The target is a fibronectin type-III domain-containing protein from Dictyobacter.

Target sequence: MVTSSHNEPGAGHNATLAGLRAKIYTTPTVHHNGVEGWTTYWQLSWEPIPAASRYLVYYATAEGVSATPHPTSEPQWRLSIATGIGSCETDRIEQEDYLLAAQLQVIIAAQFADGSLGTPSAPIAVGMILT

Starting nanobody, numbered sequentially along the chain: QVQLQESGGGSVQPGGSLTLSCAASGYNFEERQFGWFRQAPGKENEGVAAIGFFGLVRTYADSVKGRFTISRDNAKDTVYLRMNSLKPEDTAIYYCASIDAVNSEDFDFEYWGQGTQVTVSS

In silico complex, binder last:
Amino acid sequence: MVTSSHNEPGAGHNATLAGLRAKIYTTPTVHHNGVEGWTTYWQLSWEPIPAASRYLVYYATAEGVSATPHPTSEPQWRLSIATGIGSCETDRIEQEDYLLAAQLQVIIAAQFADGSLGTPSAPIAVGMILT
Amino acid sequence: QVQLQESGGGSVQPGGSLTLSCAASGYNFEERQFGWFRQAPGKENEGVAAIGFFGLVRTYADSVKGRFTISRDNAKDTVYLRMNSLKPEDTAIYYCASIDAVNSEDFDFEYWGQGTQVTVSS
């Protein structure tokens, strides 16, 4: 006996991303030409939705939501929000600078095998830390 | 495929100004980060300035802070280096370089331009 449920194949349309976490971290950059640098990452992660075939990350600004999302097959997405010259200690970027500049947000939705999208996440400001 | 082309180099007297341009072609300009590097004769490559995702963060080598300004124009797919108060020690070939900001596994600048000569002398 088959009963209708939210867990049918291709039937994850009500699924909302859960367990959103966001962190910032900086790593030294290795350059083959000997130039020291660093890169600061903003990394999102969330609980996987088992029926999702992938996730779509949209940029959102005051002017609207991007037409072309960034796909990822993993329940995480990473953005290099800064790159710099010299050692991390000399070129450290204040977190306030990210927040002051962050008129940029992202919205994430699961995509299912039939091409349909789950409920989009709330907008997440680039650079925001979520624990 | 990303291609970078520098322009705006030339000769100037000490204290003068120049603005370098880096025209970028390829997909996803707004998602890329850019840097300016320079190499003087007999010296190692040196990082000069970098500009991050959507232009949110800008960084500079100590030797150019307060004199150089990096910027980007997403409508023209172009990165700029405005150089003021130029000194003879700024004489070098200047290179534009880029790296993808999104999910990059390579932490090194992937694409490089051909370079443009800047000469500061009296």
């Amino acid at each position: 006996m088959v009963t209708s449920s939210h867990n049918e194949p291709g039937a994850g349309h009500n699924a909302t991303l859960a367990g959103l976490r966001a962190k910032i971290y900086t790593t030294p950059t290795v350059h083959h030409n000997g130039v020291e640098g660093w890169t600061t990452y903003w990394q999102l992660s969330w609980e996987p939705i088992p029926a999702a075939s992938r996730y779509l990350v949209y940029y959102a600004t005051a002017e609207g939501v991007s037409a072309t999302p960034h796909p990822t097959s993993e329940p995480q997405w990473r953005l290099s929000i800064a790159t710099g010259i010299g050692s991390c200690e000399t070129d450290r970027i204040e977190q306030e600078d990210y927040l002051l500049a962050a008129q940029l947000q992202v919205i994430i939705a699961a995509q299912f095998a039939d091409g349909s999208l789950g409920t989009p996440s709330a907008p997440i400001a680039v650079g925001m830390i979520l624990t | 495929q990303v291609q970078l082309q520098e322009s705006g180099g030339g000769s100037v007297q000490p204290g003068g100004s120049l603005t370098l341009s880096c025209a970028a072609s390829g997909y996803n300009f707004e998602e890329r980060q850019f840097g300016w590097f320079r190499q003087a004769p007999g010296k190692e490559n040196e990082g000069v300035a970098a500009i991050g995702f959507f232009g949110l963060v800008r960084t500079y080598a100590d030797s150019v802070k307060g004199r150089f300004t990096i910027s980007r124009d997403n409508a023209k797919d172009t990165v700029y280096l405005r150089m003021n108060s130029l000194k003879p020690e700024d004489t070098a070939i200047y290179y534009c370089a880029s790296i993808d900001a999104v999910n990059s596994e390579d932490f090194d600048f992937e694409y490089w331009g051909q370079g443009t000569q800047v000469t500061v002398s009296s």

Every structure and binding effect here is computed rather than measured.

## Positions 27 and 56

Does Y27M/L56E strengthen, weaken or preserve predicted binding? It roughly preserves it, so the starting design remains the parent. In CDR1, Tyr27 only grazes the target's Thr68, and methionine finds no lasting partner. In CDR2, Leu56 has no steady contact, and glutamate just brushes the target's Ala101.

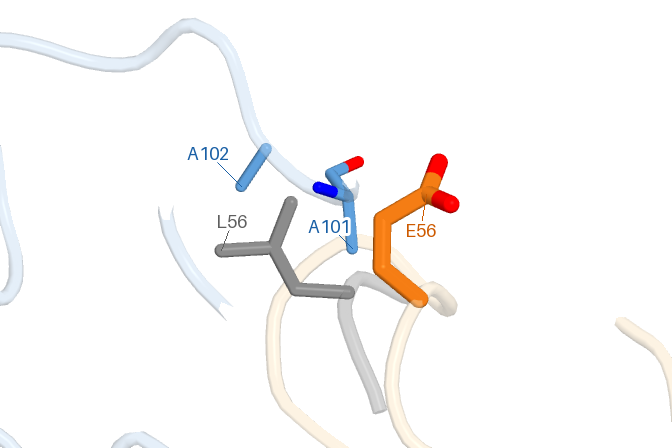
L56E near the target's Ala101 and Ala102, with the old side chain gray, the new one orange and target residues blue. These views use one predicted model apiece and draw its polar contacts as dashes; a bond that most other predictions lack is treated as absent in the text.

## Positions 103 and 109

Up, down or flat: where does N103T/F109R send predicted binding? Flat, and the parent stays. These CDR3 swaps give up Asn103's hydrogen bonds to the target's Arg78 backbone and Phe109's packing on its His31. The pose shifts, however, and the binder's Phe37 and Ile99 meet His31 instead, which may compensate.

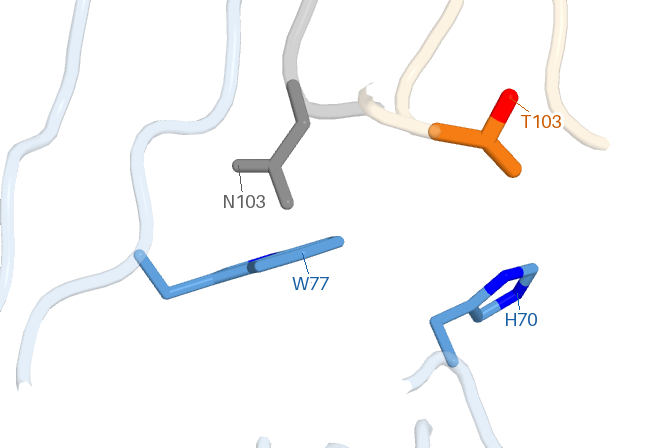
N103T near the target's His70 and Trp77, with the old binder overlaid on the new pose.

## Position 52

Is G52A a predicted gain in affinity? No, it is a loss. Gly52 in CDR2 lightly touches the target's Ile81, and with alanine the complex cannot be modelled reliably. The added methyl may crowd this parent's interface.

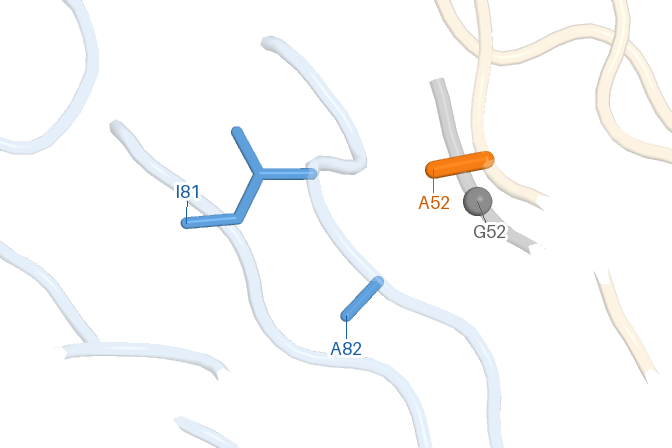
G52A beside the target's Ile81 and Ala82.

## Position 108

Would D108T make modelled binding better or worse? Worse. Asp108 in CDR3 rests against the target's His31 and hydrogen-bonds to the His32 backbone. Threonine yields no dependable pose, perhaps because a neutral, branched side chain cannot replace those polar contacts.

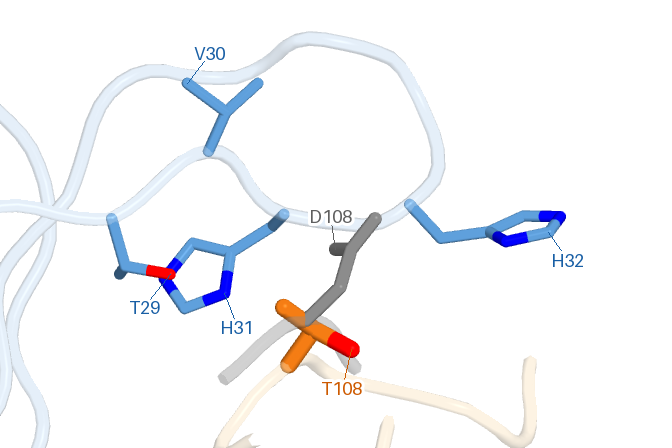
D108T beside the target's Thr29, Val30, His31 and His32.

## Positions 33 and 52

Is Q33N/G52A a predicted gain or loss? Seemingly a gain, and it becomes the parent. In CDR1, Asn33 keeps glutamine's hydrogen bond to the target's Ser80 but lets go of Thr83, while the binder's Ala52 brushes the target's Ile81 and Ala82. Since G52A alone scores worse, the shorter asparagine may make room for it. Q33N is never tried alone.

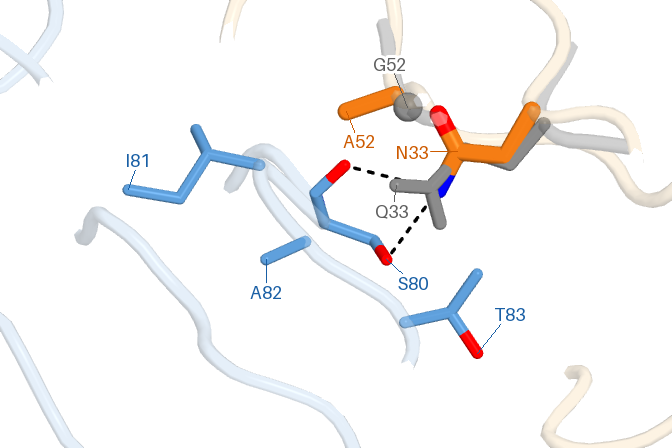
Q33N/G52A along the target's Ser80, Ile81, Ala82 and Thr83.

## Position 101

Does A101G enhance predicted binding? No, it diminishes it. The binder's Ala101, in CDR3, pairs backbone to backbone with the target's Ser80. Glycine loses that hydrogen bond, and the binder's Asn103 loses one to the target's Arg78. Glycine's flexibility probably loosens the loop against this strand.

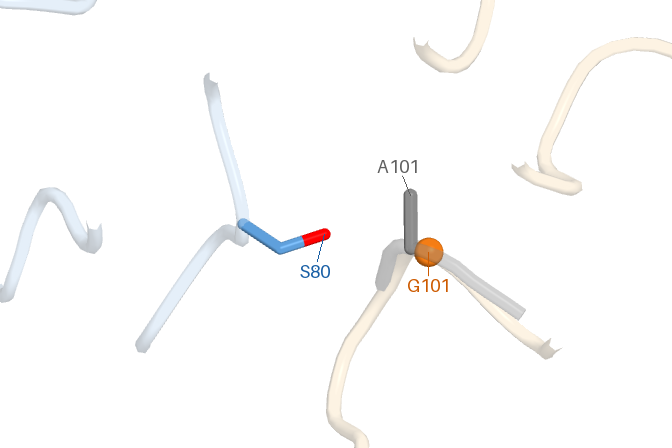
A101G beside the target's Ser80.

## Position 59

What is the best estimate for T59A? Weaker binding. Thr59 in CDR2 packs against the target's Trp38 and Gly84 and hydrogen-bonds to its Thr83 backbone. Alanine, smaller and lacking a hydroxyl, only skims Thr83 and Gly84.

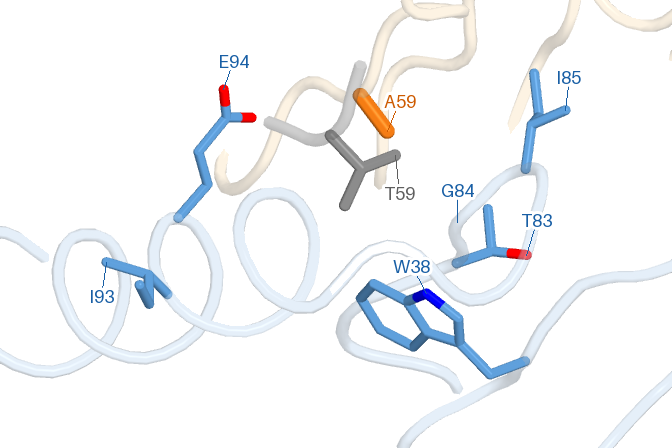
T59A near the target's Trp38, Thr83 and Gly84.

## Position 103

Does N103K move predicted binding up, down or nowhere? Far down. The binder's Asn103 lies against the target's Trp77 and hydrogen-bonds to the Arg78 backbone, while lysine gives no trustworthy pose. The earlier variant tolerated compact threonine, so lysine's length or its positive charge near Arg78 may be responsible.

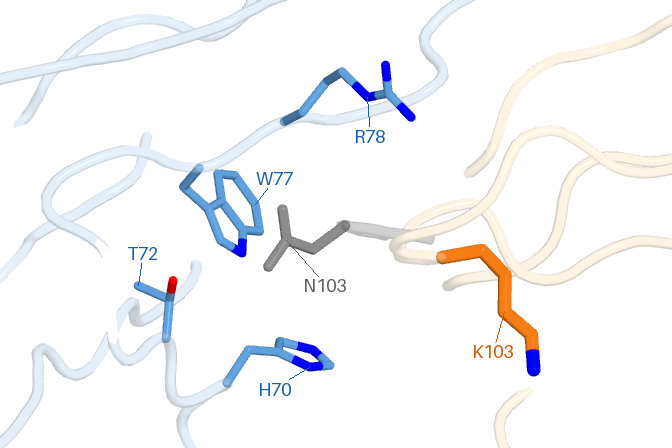
N103K among the target's His70, Thr72, Trp77 and Arg78.

## Position 52 again

Does A52V raise predicted affinity? No, it falls sharply. The binder's Ala52 sits just against the target's Ile81 and Ala82, and valine leaves the pose unresolved. A space that accepts alanine only in some settings is probably too tight for a branched side chain.

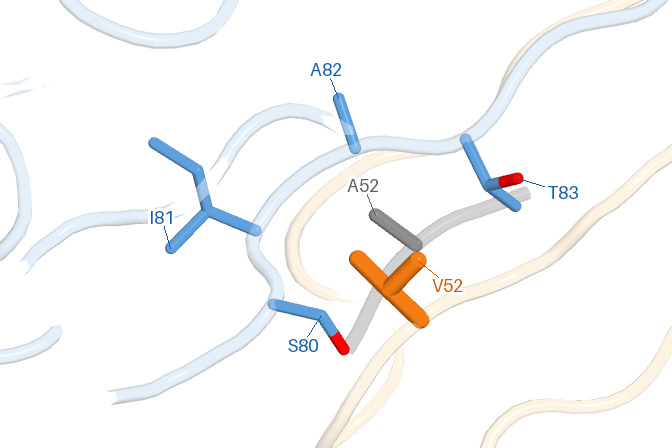
A52V facing the target's Ser80 through Thr83.

## Position 99

Would I99Y make a better or worse binder in the model? Better, and it becomes the parent. Ile99 in CDR3 has no steady partner, whereas tyrosine packs against the target's Ser80 and Thr83 and hydrogen-bonds to Ser80. A long ring tipped with a hydroxyl seems to suit these small polar residues, outweighing some lost bonds to the target's Arg78.

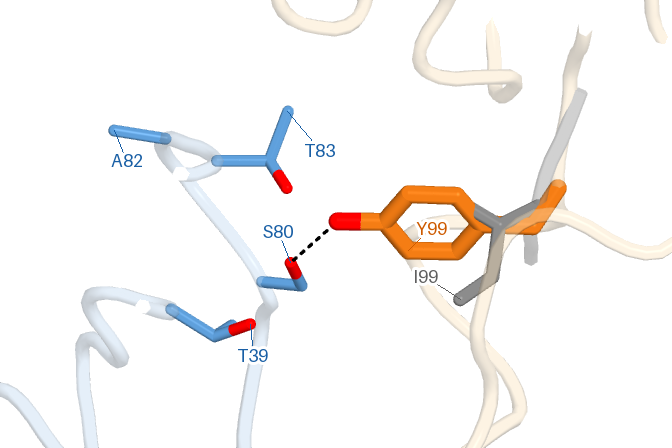
I99Y near the target's Thr39, Ser80 and Thr83.

## Position 53

Does F53I come out as a predicted gain or loss? A gain, giving a new parent. Phe53 in CDR2 touches the target's Tyr59, Leu79, Ile81 and Leu104, and isoleucine keeps only Leu79. But the binder's Ala52, Leu56 and Val57 now pack against Ile81, suggesting that the smaller side chain lets the loop settle closer.

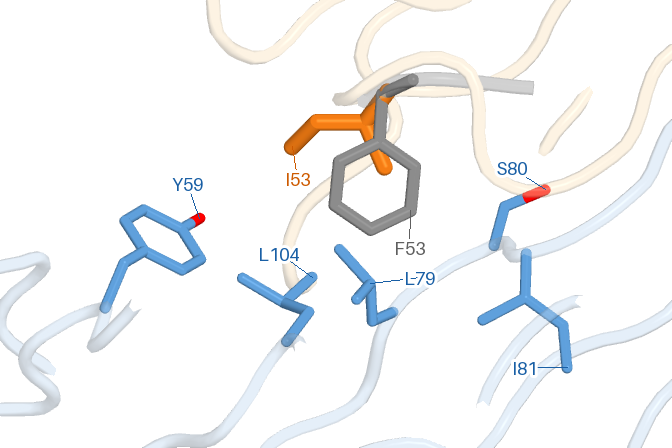
F53I among the target's Tyr59, Leu79, Ile81 and Leu104.

## Positions 53 and 109

Is modelled binding enhanced by I53F/F109Y? No, it is greatly diminished. Phe53 regains the target's Tyr59 and Leu104, but the binder's Ala52 and Val57 leave Ile81. Tyr109 keeps the target's His31 while losing phenylalanine's Thr83 packing and backbone bond to His32. Undoing F53I presumably explains part of the drop, and tyrosine may add to it.

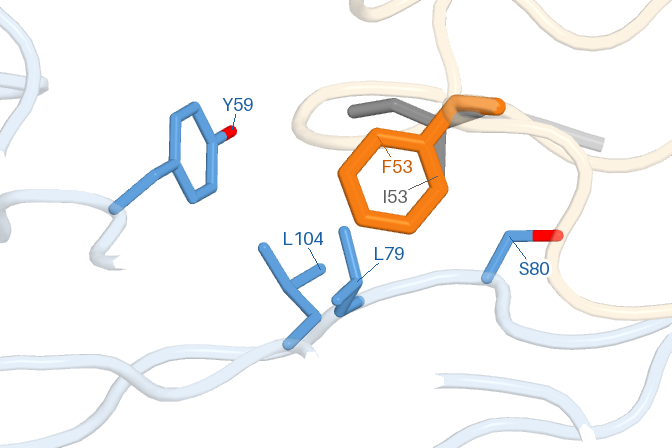
I53F among the target's Tyr59, Leu79 and Leu104.

## Positions 57 and 107

Should we expect V57P/F107L to strengthen, weaken or preserve binding? Weaken it. In CDR2, proline trades Val57's contact with the target's Ile81 for Ile93. In CDR3, Phe107 spreads across the target's Thr39, Tyr41, Arg78 and Ser80, and its backbone bonds to Thr39. Leucine manages only glancing contacts. Either swap could account for the loss.

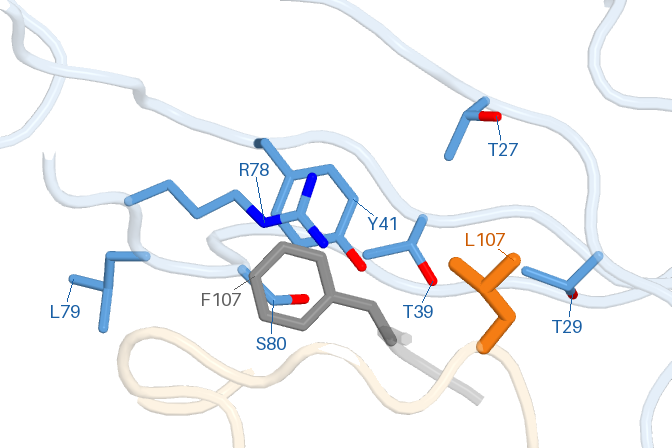
F107L near the target's Thr39, Tyr41, Arg78 and Ser80.

## Positions 57 and 99

Up, down or flat for predicted binding with V57L/Y99D? Steeply down. The binder's Leu57 keeps the target's Ala82 and Tyr98 but loses Ile81. Asp99, apparently too short, retains none of tyrosine's packing or hydrogen bonds with the target's Ser80 and Thr83. That looks like the greater cost, though neither swap is isolated.

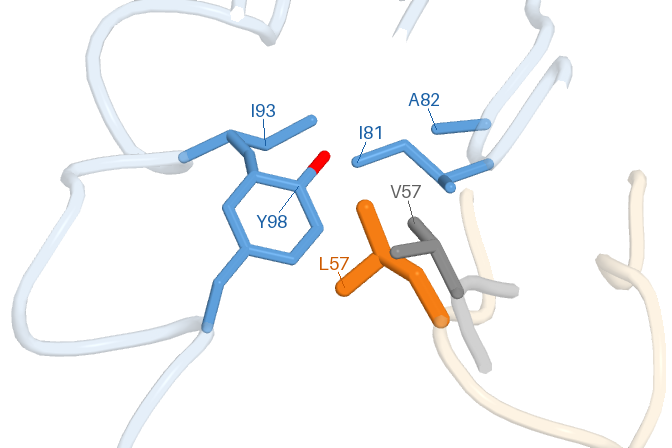
V57L near the target's Ile81, Ala82 and Tyr98.

## Position 101 again

Does A101G improve predicted affinity in the current parent? No, it reduces it. This time the backbone bond to the target's Ser80 survives, but the binder's Glu105 and Phe107 lose theirs to the target's Arg78 and Thr39. Both glycine variants thus point to a looser CDR3.

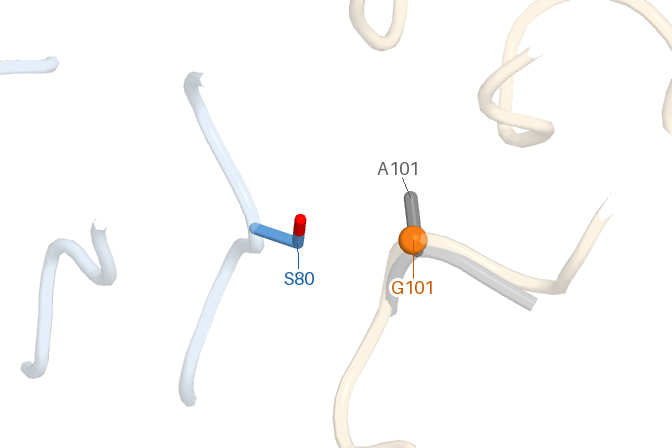
A101G next to the target's Ser80.

## Positions 56 and 59

Would L56F/T59I be better or worse for computed binding? Worse, so the parent stays. The binder's Leu56 now packs against the target's Ile81 and Leu104, while bulkier phenylalanine only grazes Ile81, Tyr98 and Val126. Ile59 keeps the target's Trp38 but loses Gly84 and, lacking a hydroxyl, the bond to Thr83. Both swaps may contribute.

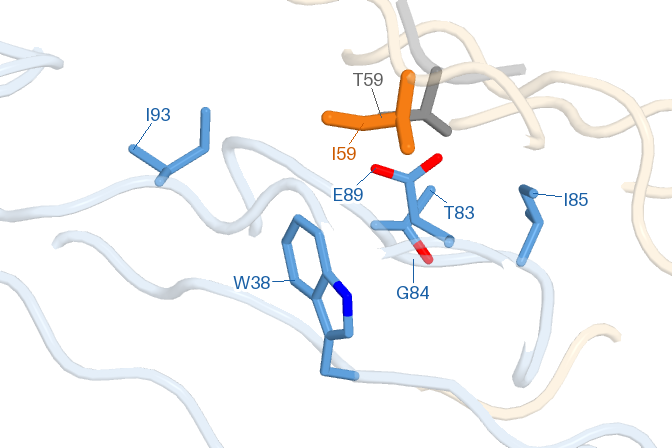
T59I near the target's Trp38, Thr83 and Gly84.

## What the target wants

The best design carries Q33N/G52A/F53I/I99Y. It has a confidently modelled interface and is predicted to bind far better than the start.

Final sequence: QVQLQESGGGSVQPGGSLTLSCAASGYNFEERNFGWFRQAPGKENEGVAAIAIFGLVRTYADSVKGRFTISRDNAKDTVYLRMNSLKPEDTAIYYCASYDAVNSEDFDFEYWGQGTQVTVSS

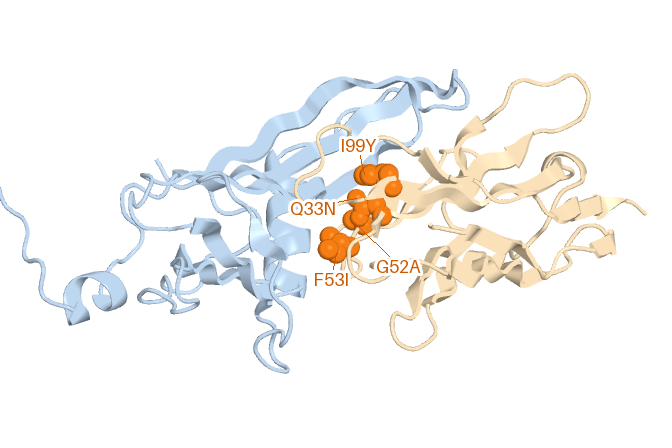
The final complex, with the target pale blue, the binder pale orange and changed side chains as orange spheres.

The predictions favor a binder that follows the target's strand from Trp77 to Ile85. In CDR3, Ala101 and Asn103 pair with its backbone, Tyr99 offers a ring and hydroxyl to Ser80 and Thr83, and Phe107 covers Thr39 and Tyr41. The binder's Asp108 and Phe109 meet the target's His31.

In CDR2, they favor modest hydrophobic side chains around the target's Leu79 and Ile81: Ala52 (together with Asn33 in CDR1), Ile53, Leu56 and Val57. The binder's Thr59 supplies a hydroxyl for the target's Thr83 backbone.

They disfavor extra bulk at binder positions 52 and 53, losing the hydroxyl at 59, glycine at 101, lysine at 103 and threonine at 108. The preferences at 56, 57, 107 and 109 are less certain, since those positions change only in pairs.